Nanobody mutations at a strand and helix site on a DUF3107 family protein

The site on this target, a DUF3107 family protein from an Actinomycetes bacterium, posed a mixed chemical problem. Its strands and an adjoining helix offered aliphatic side chains to bury, but among them lay polar residues and backbone groups that needed hydrogen-bond partners if shielded from water. The structures and binding effects described here, however plausible, were computed and not measured.

Target sequence: MATKKSAETSRIEIRVSVTDSAREIVLESDTTRDEIIAAMNVAMNENSPLILTDHRGRQVIIPASKIGFVEITPPTERKVGFATL

Starting nanobody: QVQLVESGGGSVQPGGSLRLSCVVSGYTSSILFIGWFRQVPGKGLEWVSGIFTSDGSPYYADSVKGRFTISQDNAKNTVYLQMNSLKPEDTAMYYCAAILRRGWVQAGFDYWGKGTQVTVSS

Structure prediction before any mutation:
Amino acid sequence: MATKKSAETSRIEIRVSVTDSAREIVLESDTTRDEIIAAMNVAMNENSPLILTDHRGRQVIIPASKIGFVEITPPTERKVGFATL
Amino acid sequence: QVQLVESGGGSVQPGGSLRLSCVVSGYTSSILFIGWFRQVPGKGLEWVSGIFTSDGSPYYADSVKGRFTISQDNAKNTVYLQMNSLKPEDTAMYYCAAILRRGWVQAGFDYWGKGTQVTVSS
């Protein structure tokens, strides 16, 4: 079934832009695209913060009002982006 | 199950201070983040502050930065919200809420308290 190599290649890159800042937050995580989309919808609909944890345990909290754009990229595949305005 | 009980609400004059407490019980080792929300009747919930339970790192909404301080006392399983320089705009029902660690991404809170009322008026 899954191999050690596929676990590394299934790790996605999440890039989040923060409103009022030129900075981007970039994480590598073992989550899925669908889990990120679901969490984004909850954060925006409930005005609750989004919390991301990377593969090393670093935690990032982003208030819903500060989320600008979310880009989801597999390590070797095409970019997929989501924007909040 | 996790239970959250708020206390410390009340009425104060503008410029006054209150300290809210959130006593957490149950399966607390699974909690990632404890936050405070507030709600004015007829409006949606507003996230106010939160704290990562693992290291006590505090976070604040812009509307309360510099006036409110969140902290935790792990020996008492309690999170505090010290509210200073209170304004009439801070009048709301305040709720404590918890997010459980369930993987790599979270939004929305899993457990909520019943709330404690804060009223700021002259």

Residues are numbered sequentially along each chain, without an antibody numbering scheme. All mutations were in the binder, and each mutant was built on the running best, initially the starting nanobody.

1. With A107T/F109Y in place, the target was predicted to be engaged far worse than by the running best. In the binder's CDR3, Ala107 had nestled against target helix residues Ala39, Val42 and Ala43, while Phe109 lay on the target's Pro49. The mutant could not be placed reliably. Both mutations brought a hydroxyl to a nonpolar contact, and threonine added a branch beside the helix, so either could have been responsible.

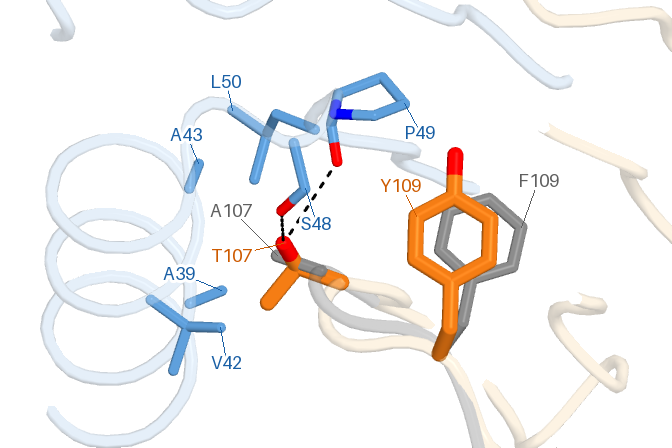
A107T/F109Y near target Ala39, Val42, Ala43 and Pro49, with old side chains in gray, new ones in orange and target residues in blue. The close-ups each come from a single predicted structure, whose polar contacts are dashed; some don't hold up in repeat predictions, and the text doesn't count them.

2. Predicted affinity following A107I/G108F turned out far lower. The binder's Ala107 had faced the target helix, and its Gly108 had made a backbone hydrogen bond to target Ser48. No dependable complex emerged. Isoleucine kept position 107 nonpolar, which suggested a shortage of room there, although the ring at 108 might also have disturbed the loop.

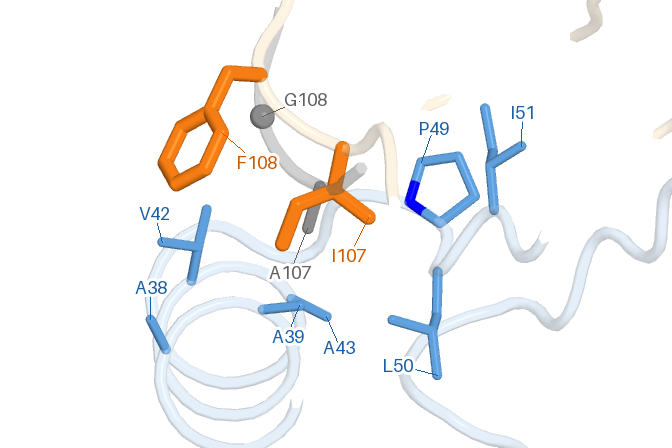
A107I/G108F beside target Ala39, Val42, Ala43 and Pro49.

3. For F33Y/F52Y, the computed consequence was a loss in complex formation. The binder's Phe33 in CDR1 and Phe52 in CDR2 had together covered the target's strand residues Ile51 and Ile61, with Phe52 also reaching Gln59. The mutant's binding geometry was uncertain. Since the rings were retained, the likely cost was burying a hydroxyl against aliphatic surface without a partner.

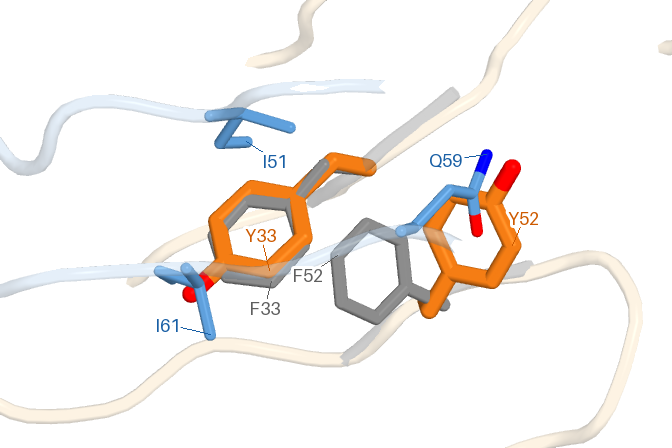
F52Y/F33Y laid onto the earlier design's pose, with target Ile51, Gln59 and Ile61.

4. I99L/W104F likely left complex formation about the same, according to the prediction. In CDR3, Leu99 settled against target Ile51, which Ile99 had only grazed. The binder's Trp104 had spread across target Asp30, Thr31, Thr53, Asp54 and His55, whereas Phe104 touched only Asp30 and Thr53, keeping the backbone hydrogen bond to the latter. Neighboring contacts shifted both ways. Either the large indole contributed little on this polar patch or the other changes offset its loss. Neither mutation was kept.

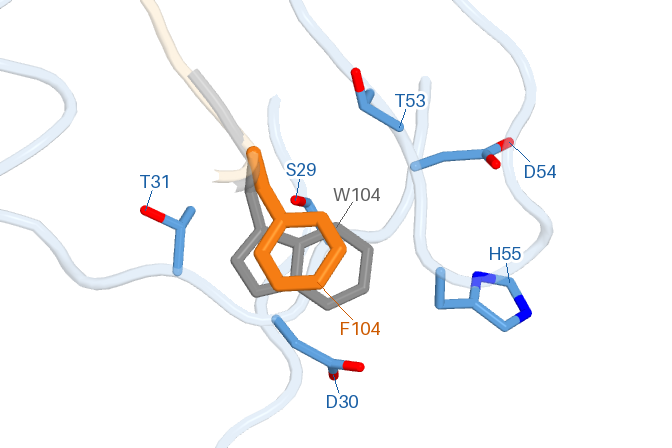
W104F among target Asp30, Thr31, Thr53, Asp54 and His55.

5. The predicted affinity conferred by L32F/Q106T exceeded that of the running best. In CDR1, Phe32 rested against target Ile51 and Gln59, which Leu32 had scarcely reached. In CDR3, Thr106 preserved the backbone-to-backbone hydrogen bond from Gln106 to target Ile51. The binder's Gly103 also gained a backbone hydrogen bond to target Thr53, and its Val105 reached target Thr31. The larger ring may have filled a gap, and threonine's preference for extended backbone may have steadied the strand pairing. Both mutations were carried forward.

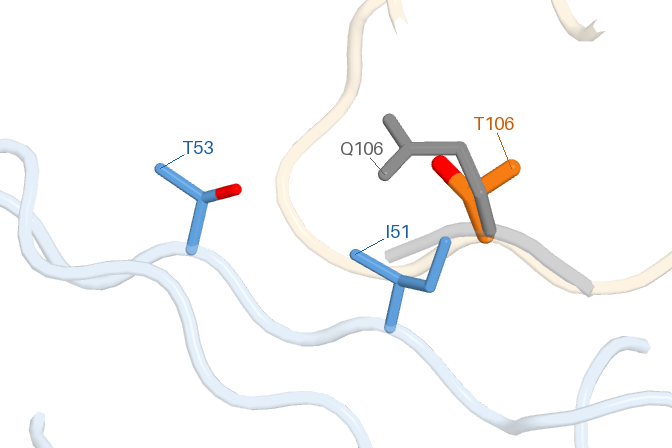
Q106T alongside target Ile51 and Thr53.

6. With F52R/A107E in place, modelled engagement of the target was far poorer than for the running best. The binder's Phe52 had lain against target Ile51 and Gln59, and its Ala107 against the helix. No credible arrangement was found for the mutant. Each mutation put a charge on a largely nonpolar contact, where shedding water would probably go unrewarded.

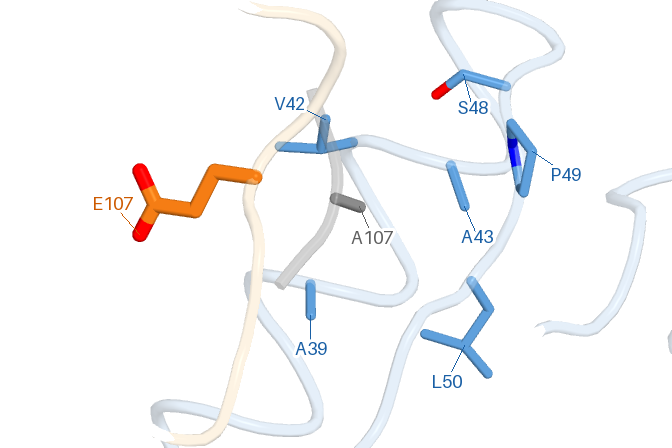
A107E facing target Ala39, Val42 and Ala43.

7. Computed affinity following L100P/W104E turned out higher. Neither leucine nor proline at CDR3 position 100 made a lasting target contact. Glu104 gave up much of the tryptophan's footprint but hydrogen-bonded to target Ser29 and the backbone of Asp30, while retaining the backbone pairing with Thr53. The gain came despite the nearby like charge of target Asp30 and the loss of contacts from binder Phe32 to target Gln59 and binder Val105 to target Glu35. Directed hydrogen bonds may have suited this polar edge better than bulk, or proline may have stiffened the loop. The pair joined the running best.

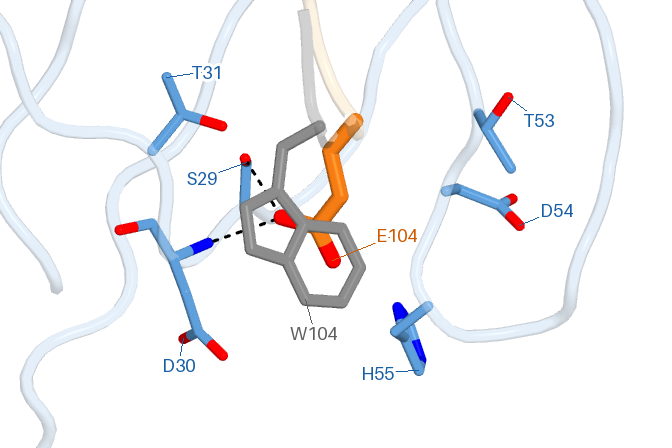
W104E with target Ser29, Asp30 and Thr53.

8. G103H/G108R brought a large predicted gain in complex formation. Binder Gly103 had by then only brushed target Thr53, whereas His103 made a backbone hydrogen bond to it. Arg108 lay against target Val42, and the backbone bond to target Ser48 passed from binder position 108 to Ala107, which lost touch with target Ala39. The binder's Arg102 gained a hydrogen bond to the backbone of target Asp54, and its Phe109 reached target Ile51. Replacing the glycines plausibly restricted CDR3 to a shape that fitted, with arginine's aliphatic stem adding helix contact. Both mutations were retained, their separate shares unknown.

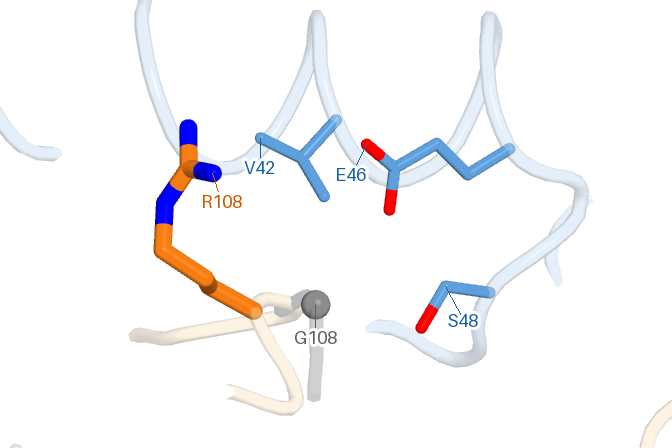
G108R near target Val42, Glu46 and Ser48.

9. F33L/R102I was predicted to disfavor complex formation strongly. The binder's Phe33 had covered target Ile51 and Ile61, and its Arg102 had bonded to the backbone of target Asp54. The calculation gave no trustworthy binding mode. Leucine offered less surface than the ring, and isoleucine had no side-chain donor, so either loss might have mattered.

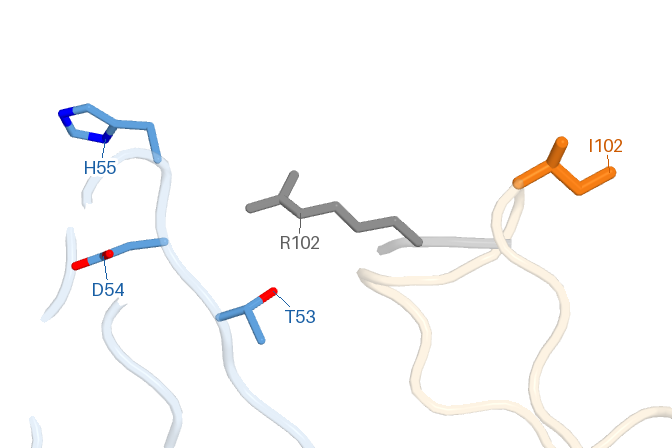
R102I laid onto the earlier design's pose, near target Thr53, Asp54 and His55.

10. The modelled affinity conferred by E104Y/F109D fell far short of the running best. Binder Glu104 had hydrogen-bonded to target Ser29 and Asp30, and binder Phe109 had covered target Pro49 and Ile51. The mutant's position on the target was unresolved. Aromatic residues had been accommodated at 104 before, so a carboxylate on the nonpolar patch at 109 seemed the likelier fault, though losing the glutamate's bonds could have added to it.

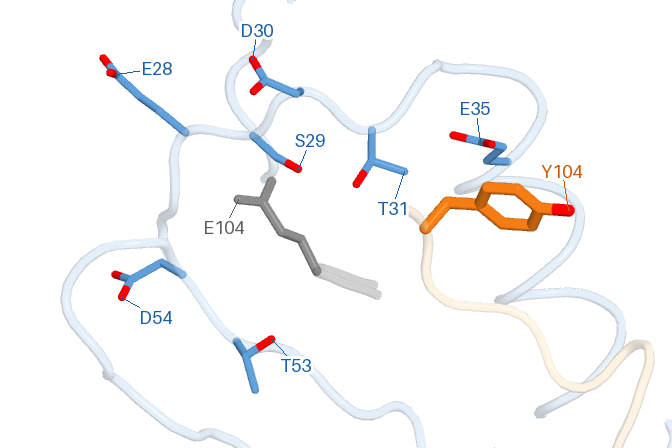
E104Y laid onto the earlier design's pose, with target Ser29, Asp30 and Thr53.

11. With D55S/R102N in place, the target was expected to be engaged far less well. The binder's Asp55 in CDR2 had hydrogen-bonded to target Gln59, and its Arg102 to the backbone of target Asp54. No reliable complex was obtained. Both replacements were polar but shorter and uncharged, suggesting that reach or charge mattered at one position or both.

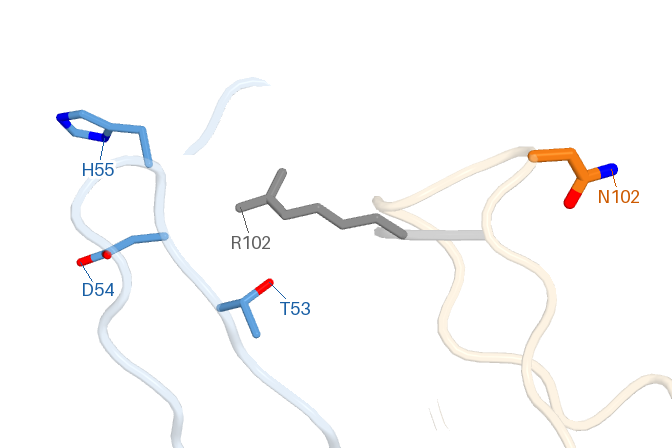
R102N laid onto the earlier design's pose, beside target Asp54 and His55.

12. Predicted affinity following Y59F/F109Y turned out much lower. In the binder's CDR2, Tyr59 had hydrogen-bonded to target Gln59 and leaned on both it and Ile61, but Phe59 kept only the Ile61 contact. Tyr109 merely skimmed target Ser48 and Ile51, losing the phenylalanine's hold on Pro49. Binder Trp47 also left target Pro63, and binder Val105 left target Thr31. A hydroxyl had apparently been removed where it had a partner and added where it had none.

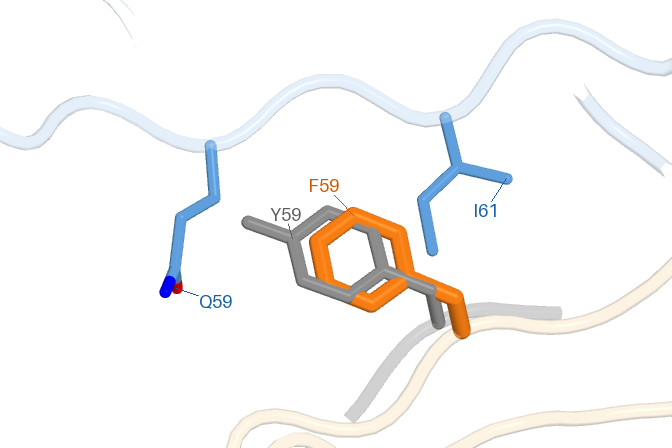
Y59F next to target Gln59 and Ile61.

13. For F52K/V105I, the calculated consequence was a large loss in complex formation. Binder Phe52 had spanned target Ile51, Thr53, Gln59 and Ile61, while binder Val105 in CDR3 had fitted among target Thr31, Ile36 and Leu52. The mutant could not be located with confidence. Trading the ring for a charged chain could have sufficed, leaving it open whether position 105 had room for isoleucine.

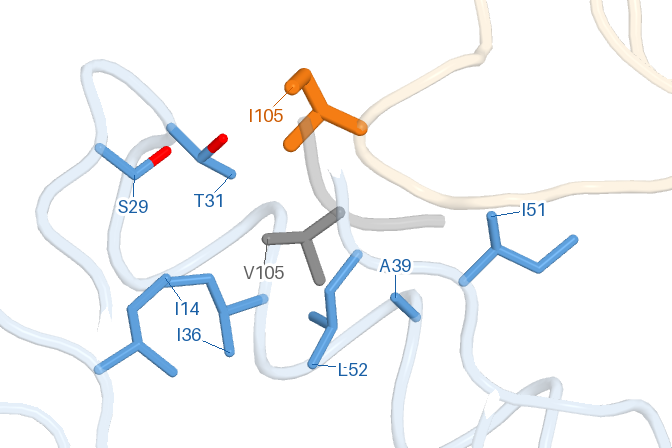
V105I laid onto the earlier design's pose, among target Thr31, Ile36 and Leu52.

14. I99Q/T106E likely disfavored complex formation, by a wide computed margin. Binder Ile99 had lain at the fringe of target Ile51, to which binder Thr106 was paired through the backbone. No convincing complex resulted. Those contacts alone did not explain the drop. Glutamine had been accommodated at 106, so the new charge there or the polar group at 99, both near an isoleucine, was more suspect than length.

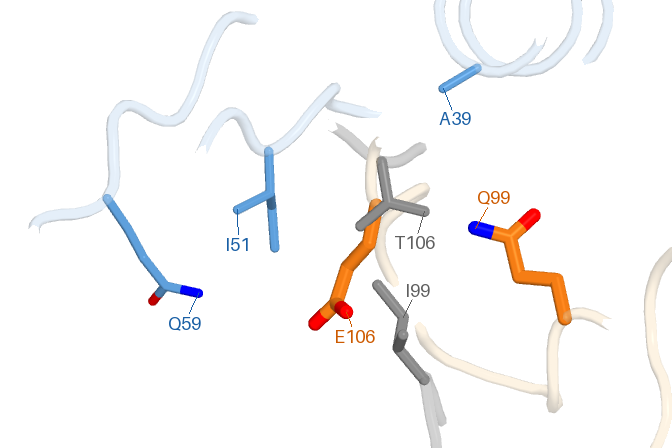
T106E/I99Q around target Ala39, Ile51 and Gln59.

15. The expected affinity conferred by F52S/Y59K trailed that of the running best by far. The binder's Phe52 and Tyr59 had both covered target Gln59 and Ile61, with the tyrosine adding its hydrogen bond. The binding mode became indeterminate. A small polar residue and a flexible charged one presumably could not replace the flat surfaces of these rings.

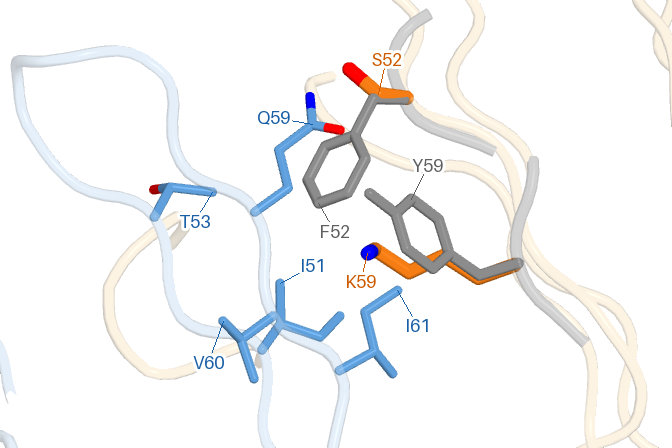
F52S/Y59K laid onto the earlier design's pose, over target Ile51, Gln59 and Ile61.

16. With Y59H/R102S in place, predicted engagement was far worse than for the running best. Binder Tyr59 had bonded to target Gln59, and binder Arg102 to the backbone of target Asp54. The model settled on no dependable complex. Histidine and serine can both form hydrogen bonds, but were probably too short to reproduce the originals.

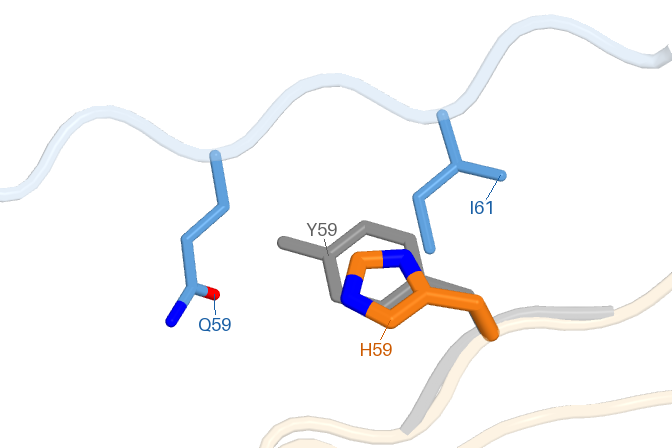
Y59H laid onto the earlier design's pose, with target Gln59 and Ile61.

The best design overall was mutant 8, carrying L32F/L100P/G103H/E104 in place of the original tryptophan, together with Q106T/G108R. It was predicted to bind far better than the starting nanobody, through a confidently modelled interface.

Final nanobody: QVQLVESGGGSVQPGGSLRLSCVVSGYTSSIFFIGWFRQVPGKGLEWVSGIFTSDGSPYYADSVKGRFTISQDNAKNTVYLQMNSLKPEDTAMYYCAAIPRRHEVTARFDYWGKGTQVTVSS

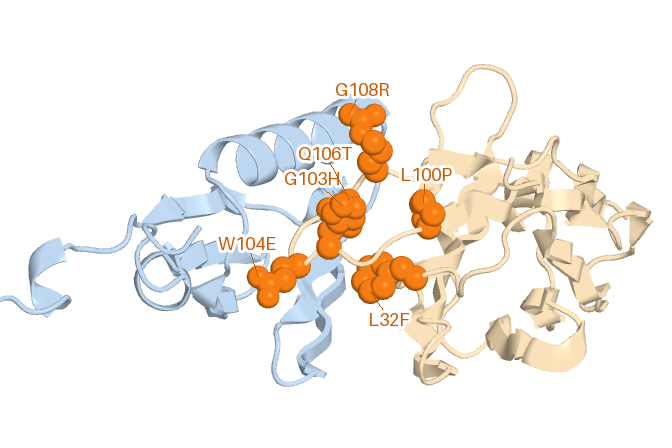
The whole final complex, with the target in pale blue, the binder in pale orange and side chains that differ from the start as orange spheres.

The predictions favored a binder that covered the target's Pro49, Ile51 and Ile61 with aromatic rings and paired its CDR3 backbone with target Ile51 and Thr53. Because mutations came in pairs, the preferences at single positions remained inferences. Phenylalanine suited binder positions 33, 52 and 109, while position 59 favored tyrosine, whose hydroxyl joined binder Asp55 and Ser57 in bonding to target Gln59. Against the target helix, the favored residues were valine at 105 and a small alanine at 107, with arginine accommodated at 108. The polar edge favored a long donor, Arg102, for the backbone of target Asp54, and an acceptor, Glu104, for target Ser29 and the Asp30 backbone. Phe32, Pro100, His103 and Thr106 came with predicted gains and may have helped through packing or loop shape. The binder's framework contributed contacts that were never mutated: Trp47 on target Pro49, Ile61 and Pro63, Phe37 on target Pro49, the Leu45 backbone bonded to target Asn47, and Asp62 in a salt bridge with target Lys66. The predictions argued against enlarging binder position 107, shortening 102, removing the hydroxyl at 59, or bringing hydroxyls and charges onto the nonpolar patch beneath 33, 52 and 109.